Client: What chemical problem does the site on this GBF-interacting protein 1 N-terminal domain-containing protein, from Pentapetalae, pose for a minibinder?

Target: MSNIGVRASIPSNVRKTIQDIKEITGNHSEEEIYAMLRDCSMDPNETAQKLLLQVCTTLEGELNEATL

Starting binder: SIKLAIIIATIIIFLRLINKLEKKGGIKVSEKTKKRAKKLLRKGKKGEELSDKEIKEILKDFIAFDEQSDEIEKYVNPLGVKIFRRNVRKLIN

The predicted pose of the binder on its target:
Amino acid sequence: MSNIGVRASIPSNVRKTIQDIKEITGNHSEEEIYAMLRDCSMDPNETAQKLLLQVCTTLEGELNEATL
Amino acid sequence: SIKLAIIIATIIIFLRLINKLEKKGGIKVSEKTKKRAKKLLRKGKKGEELSDKEIKEILKDFIAFDEQSDEIEKYVNPLGVKIFRRNVRKLIN
Repeated sequence: MSNIGVRASIPSNVRKTIQDIKEITGNHSEEEIYAMLRDCSMDPNETAQKLLLQVCTTLEGELNEATL
Repeated sequence: SIKLAIIIATIIIFLRLINKLEKKGGIKVSEKTKKRAKKLLRKGKKGEELSDKEIKEILKDFIAFDEQSDEIEKYVNPLGVKIFRRNVRKLIN
């Protein structure tokens, strides 16, 4: 039987930010949000936008905002 | 499409902000507006295309809500309001 890993606890100083993002995105775990925060250099605006677009654009690949 | 993705993301934010705003009291959004947004969200999640009429109607709802965003920020998550405003601006340009 493989042992399921124990997840590291989320620091208390970012819990409010994670809660705010979770409230906006709705479908993400706190661990997923924290991982995205780290990828976005702890920027909550970019984190929330990326998570929302991930839900909505997963199959389409990329945003083509610079076409014009 | 990228426009559809932005519309769906904006609807998600819209419904989240409305739900929070109504729980805090003060501002109410019509049931008609909420039903339209929920219907379009379901269509978008299924991959269905939105008609030009549906897009025009939901954009009107977004614009009306965005016009109140400074007041709304006092009651709800300002992060969500900022993203909503940014997305609305992308959709009308």

Consultant: Its helices mix greasy side chains with acids and amides, so a binder must cover the first without stranding the others. The starting design has no convincing docked position. All structures and outcomes here are computed, not measured.

Client: How do the binder replacements S1F, K20R and N77Q change affinity?

Consultant: They probably lower it. Neither version docks reliably, so contacts cannot explain why. The start remains the working design.

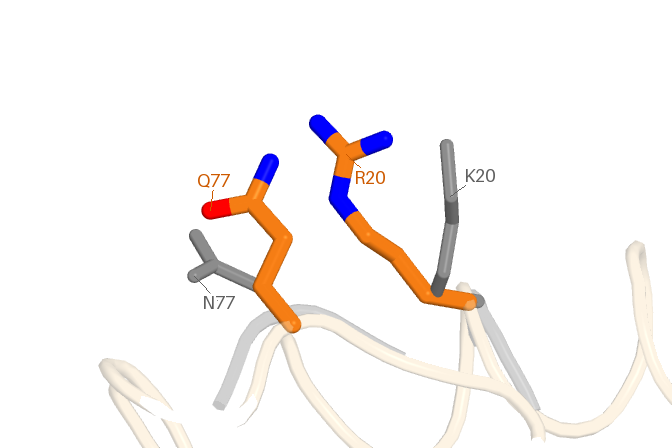
N77Q and K20R, overlaid with no target residue nearby; close-ups show old side chains gray, new ones orange and target residues blue. Here and below, any dashes link polar atoms that lie close in one sampled model; a bond that most other predictions lack is treated as absent in the text.

Client: What verdict would you give A9M with K45M?

Consultant: Neutral; predicted binding is about flat. These methionines in helices 1 and 2 add greasy surface but settle no pose, and neither is kept.

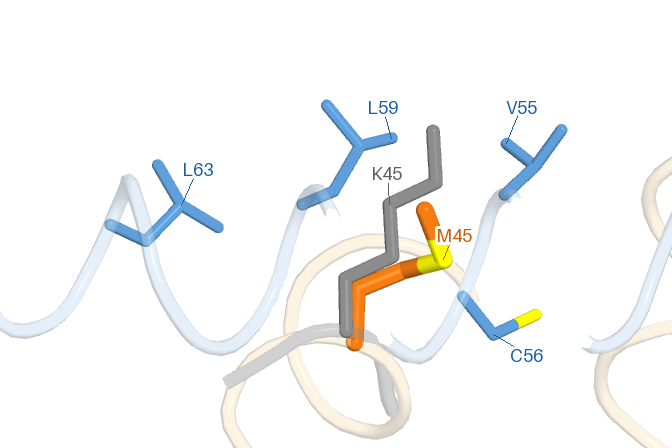
K45M, overlaid beside target V55, C56, L59 and L63.

Client: With I8T, K45M and I83L, does the binder become less sticky?

Consultant: No, it is predicted to become far stickier, and this becomes the working design. A definite pose appears, with T8 against target C56 and L83, in helix 4, against target A48 and Q49. M45 covers target V55, C56 and L63, while its backbone hydrogen-bonds to that of target G61. Methionine suits that greasy patch, but it was insufficient alongside A9M, so the credit is shared.

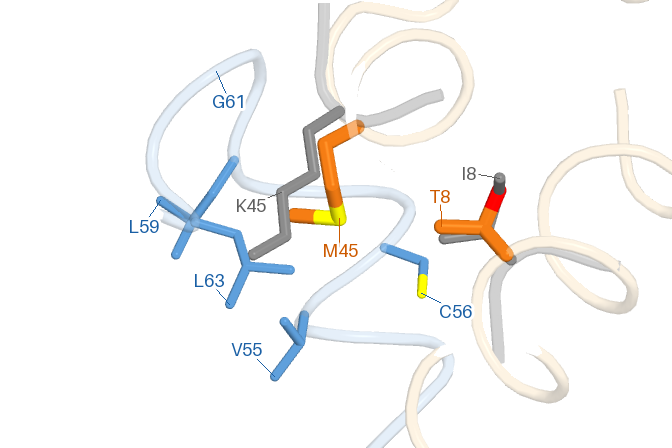
K45M and I8T, overlaid near target V55, C56, G61 and L63.

Client: Could T8I, K43H and M45K cost some grip?

Consultant: Yes, the modelled grip loosens. I8 still meets target C56, and position 43 stays out of steady contact. K45 only grazes target L59, losing methionine's packing and backbone bond, plausibly because a charge suits that patch poorly. Binder contacts with target T67 and L68 also go.

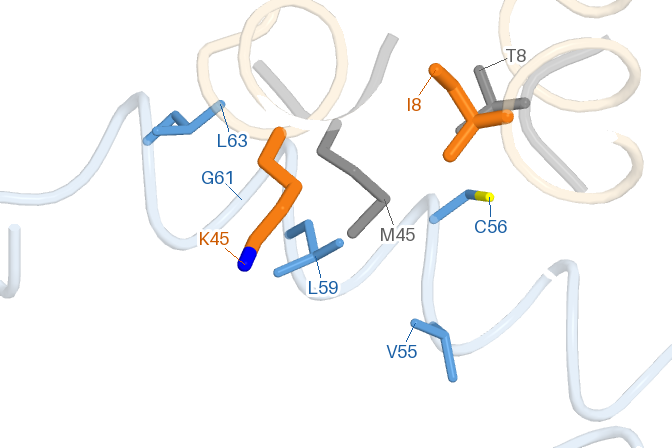
M45K and T8I near target V55, C56, L59 and L63.

Client: Give a verdict on R16Q, M45F and L83H: tighter, looser or the same?

Consultant: Far looser, by prediction, with no dependable pose. Binder R16 had hydrogen-bonded to the backbone of target I24, T25 and T67, which shorter glutamine may not reach. Rings also replace two flexible packing side chains, so blame cannot be assigned.

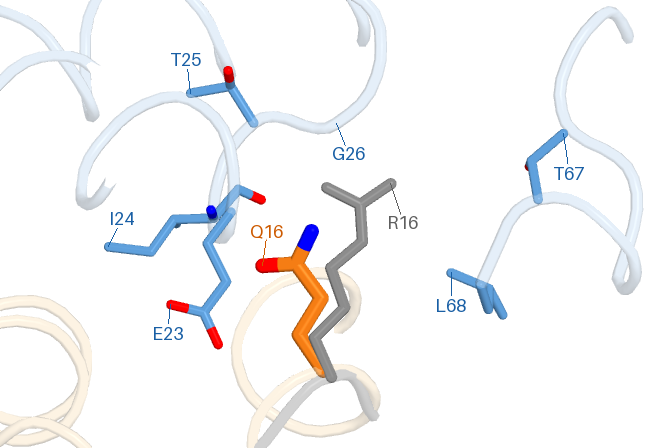
R16Q, overlaid on the earlier pose near target I24, T25 and T67.

Client: How do T8I, N77P and R86Q change affinity?

Consultant: They probably lower it sharply, and docking becomes uncertain. The binder's loop residue N77 had hydrogen-bonded to target E23 and the backbone of D20, which proline cannot do. Glutamine also gives up R86's salt bridge to target E46. Any of the three could contribute.

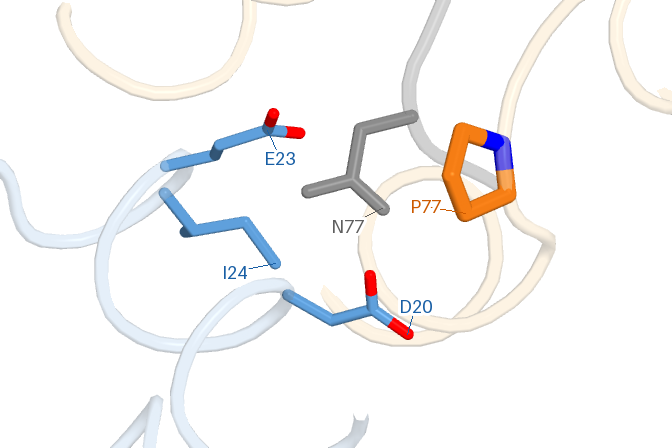
N77P beside target D20, E23 and I24.

Client: What is your verdict on K20Y, R86N and N87M?

Consultant: Strongly unfavourable in the prediction, with no settled pose. Binder K20 and R86 had formed salt bridges with target E23 and E46, and N87 had hydrogen-bonded to target Q49. Losing these polar anchors together may be too much.

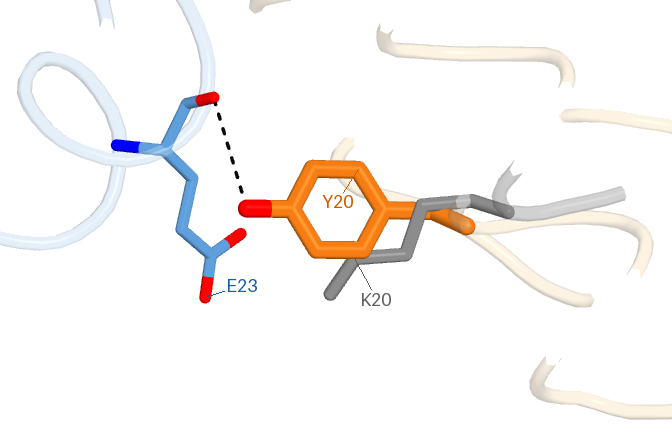
K20Y beside target E23.

Client: Does I2M make the binder less sticky?

Consultant: No, it is predicted to be stickier, and M2 joins the working design. Neither side chain at this spot in helix 1 steadily touches the target, so contacts do not explain the gain.

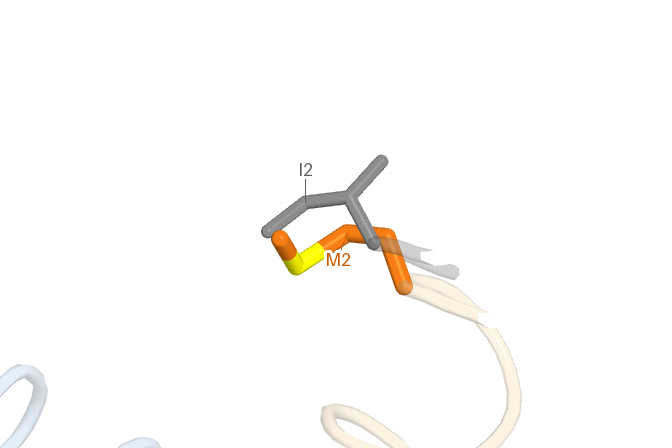
I2M, with no target residue close enough to draw.

Client: Could I6M, K20I and N77Q cost some grip?

Consultant: Yes, the computed grip loosens. M6 only brushes target Q49 and L53, and Q77 preserves asparagine's contacts. Binder I20 rests against target E23 but cannot pair with its charge, a plausible cost. Binder M45 also loses target L63.

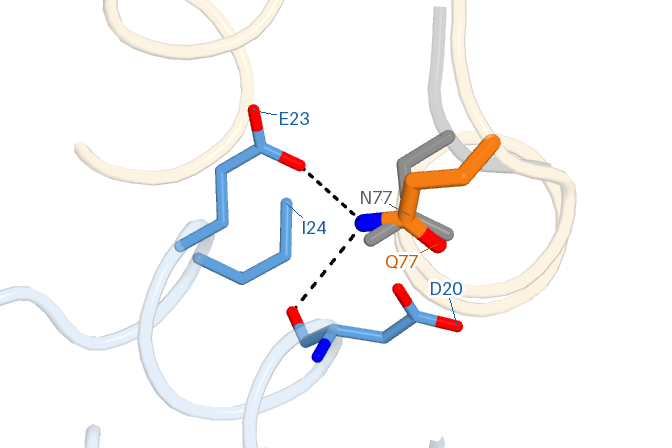
N77Q beside target D20, E23 and I24.

Client: Tighter, looser or the same with L41K and N77S?

Consultant: Much looser, as modelled. In helix 2, L41 had packed against target L68, whereas lysine finds no steady partner. Short S77 loses asparagine's hydrogen bonds and just skims target D20. The pose shifts, and binder M45 slips off target L63.

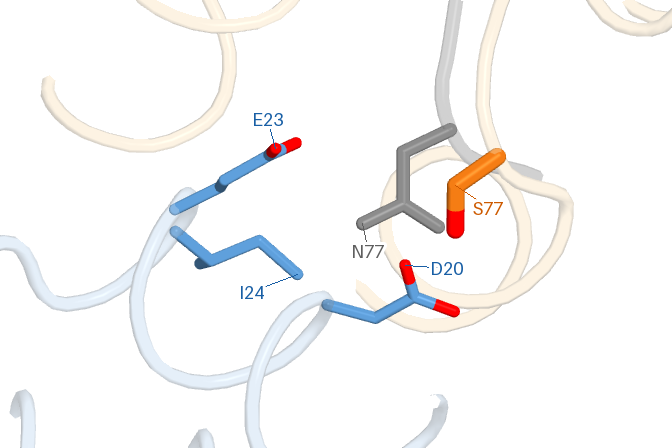
N77S beside target D20, E23 and I24.

Client: How does R16Y alone change affinity?

Consultant: It probably lowers it greatly. Tyrosine packs against target E23 and I24 and hydrogen-bonds to E23, but arginine's bond to the I24 backbone disappears. Binder N77 also loses its bond to target E23, so the two may compete for that acid.

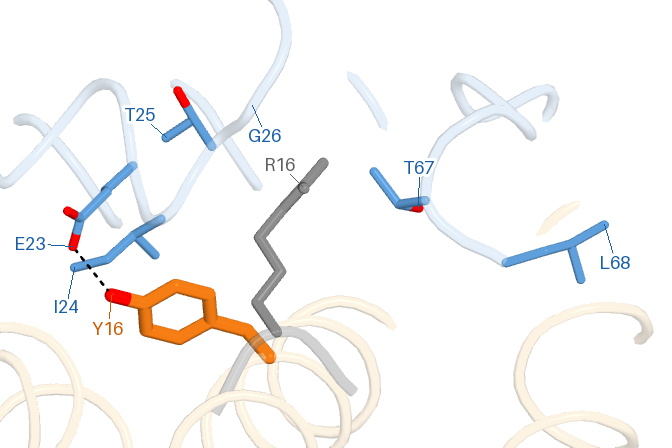
R16Y near target E23, I24 and T25.

Client: What verdict would you give I12V with K20N?

Consultant: Very unfavourable; predicted binding drops. V12 still meets target L52, with a smaller side chain, and N20 trades the salt bridge to target E23 for a neutral hydrogen bond. Thinner packing, lost charge pairing or both could be responsible.

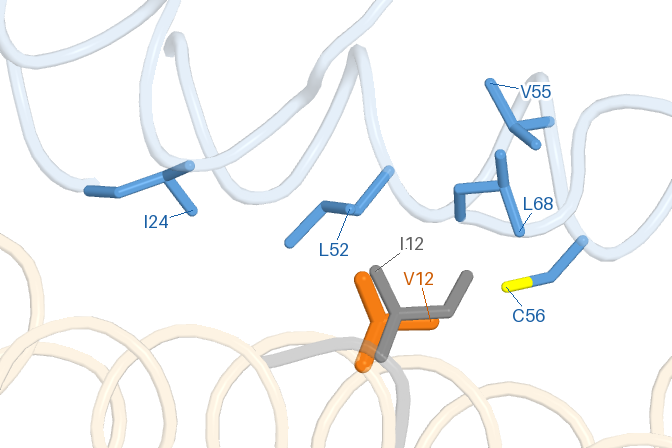
I12V among target I24, L52, V55 and C56.

Client: With A9M and R86E, is the binder less sticky?

Consultant: No, stickier by prediction, and both enter the working design. A9 touched only target L52, while M9 spreads over Q49, L52, L53 and C56. E86 loses the bridge to target E46 and scarcely reaches N45 and Q49, while binder L83 gains target N45. Methionine's wider coverage is the likelier benefit, though it is not isolated.

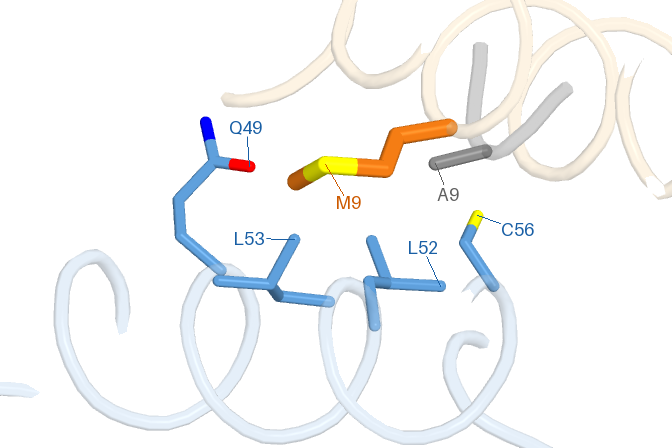
A9M against target Q49, L52, L53 and C56.

Client: Could I12V, R16H and K38W cost some grip?

Consultant: Yes, the predicted grip loosens greatly, and no reliable pose remains. Valine trims the side chain facing target L52, and histidine may not reach arginine's backbone partners, target I24 and T25. Bulky tryptophan replaces a lysine that only grazed target T67. Their effects cannot be separated.

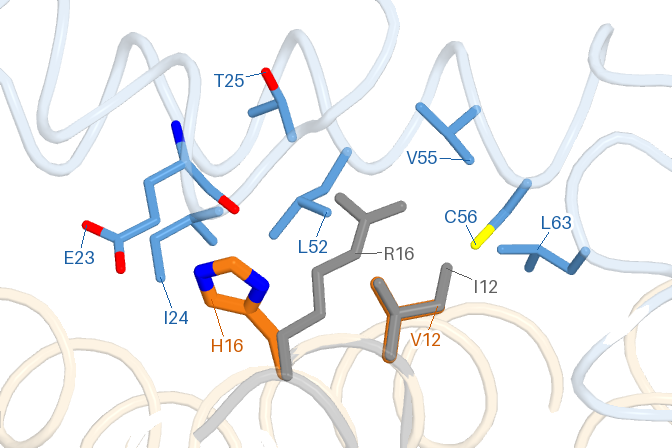
R16H and I12V, overlaid on the earlier pose near target I24, T25 and L52.

Client: Tighter, looser or the same with K82R?

Consultant: About the same, computationally. Lysine just brushes target N45, and arginine keeps the charge with no steady contact, so little seems at stake. K82 stays.

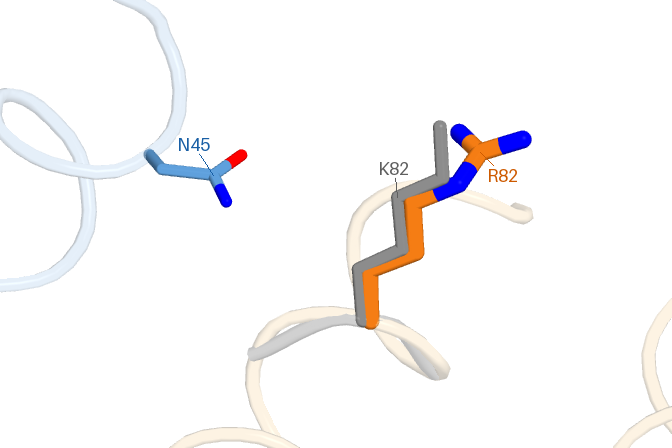
K82R near target N45.

Client: How do A5V, R16Y and N77P change affinity?

Consultant: They probably raise it, and all three join the working design. A5 skimmed target L53 and C56, whereas V5 packs against T57. Y16 lies on target E23 and I24, and P77 on D20, both giving up hydrogen bonds. Binder L79 moves from target D20 to the greasier I24, and E86 gains a bond to target Q49.

Y16 and P77 each appeared in losing variants, so context evidently matters. Perhaps proline removes the competition for target E23, but V5 or the intervening replacements could also explain it.

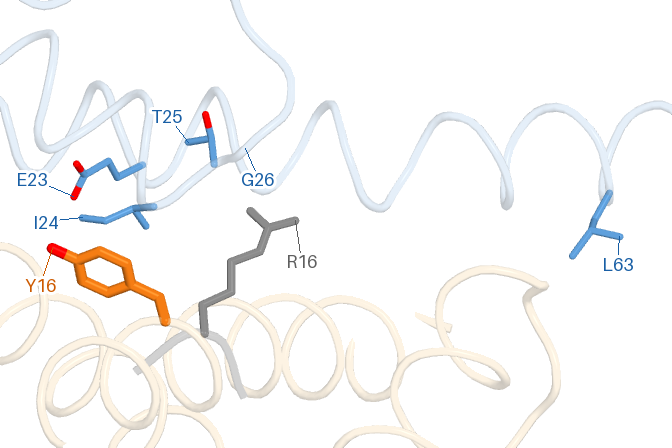
R16Y near target E23, I24 and T25.

Client: What is your verdict on L83K?

Consultant: Strongly unfavourable; predicted binding falls and the pose becomes uncertain. Leucine nestles among target I24, N45, A48 and Q49. Lysine would probably bury a charge there with no acid to balance it.

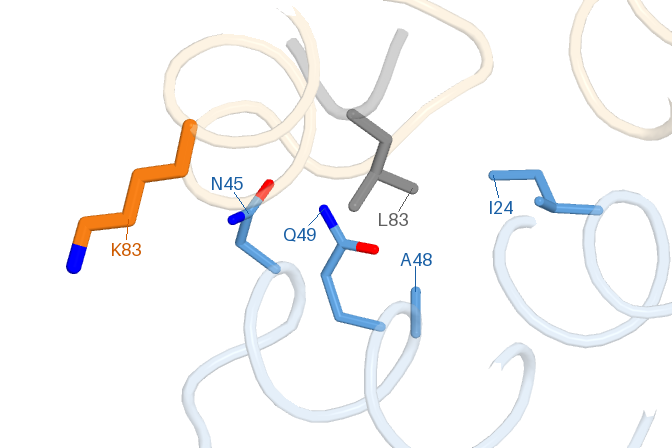
L83K, overlaid on the earlier pose among target I24, N45, A48 and Q49.

Client: Do M9E, I13R and Y16I make the binder less sticky?

Consultant: Yes, far less in the prediction, with no trustworthy pose. M9 had covered target L52, L53 and C56, and I13 had met L52. Charges probably suit that greasy surface poorly, and isoleucine also removes the ring lying on target E23 and I24.

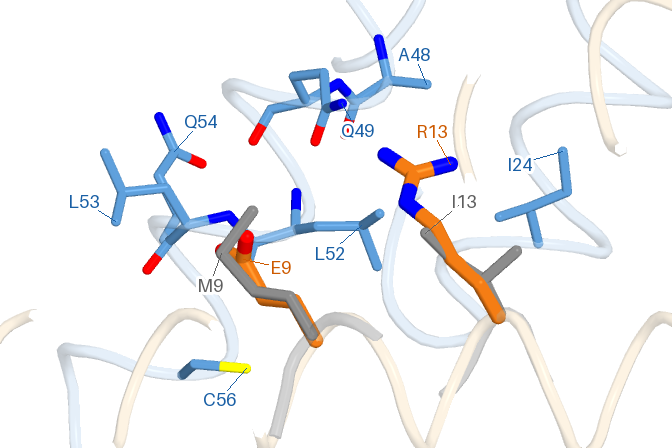
M9E and I13R, overlaid on the earlier pose near target L52, L53 and C56.

Client: Which design is best overall?

Consultant: The one carrying I2M, A5V, I8T, A9M, R16Y, K45M, N77P, I83L and R86E. It docks confidently and is predicted to bind far better than the start.

Final binder: SMKLVIITMTIIIFLYLINKLEKKGGIKVSEKTKKRAKKLLRKGMKGEELSDKEIKEILKDFIAFDEQSDEIEKYVPPLGVKLFRENVRKLIN

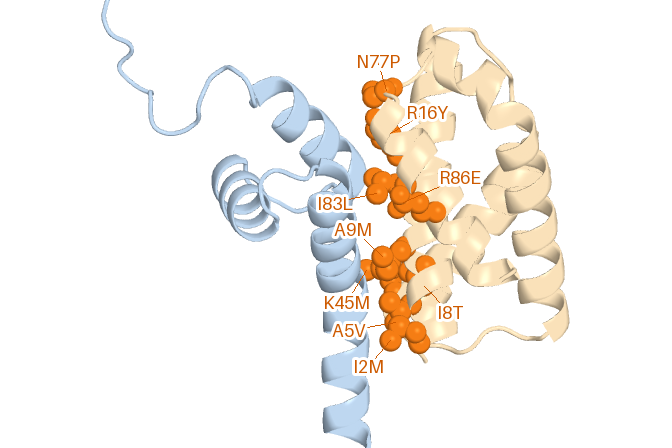
The final complex, with the target pale blue, the binder pale orange and changed side chains as orange spheres.

Client: What does this target want from a binder?

Consultant: The predictions favour mostly greasy, uncharged coverage of target L52, L53, V55, C56, T57 and L59, supplied by binder V5, T8, M9, I12, I13 and M45. They also favour leucines at binder 79 and 83, against target I24 and its neighbours. Around these, binder K20 offers a positive charge to target E23, while E86 and N87 hydrogen-bond to target Q49.

They disfavour lysine at binder 83 and, less certainly because replacements came together, charges at 9, 13 and 45, shrinking I12 or neutralising K20. Binder Y16 and P77, packing by target D20, E23 and I24, are favoured only in the combination with V5, so treat them as a set.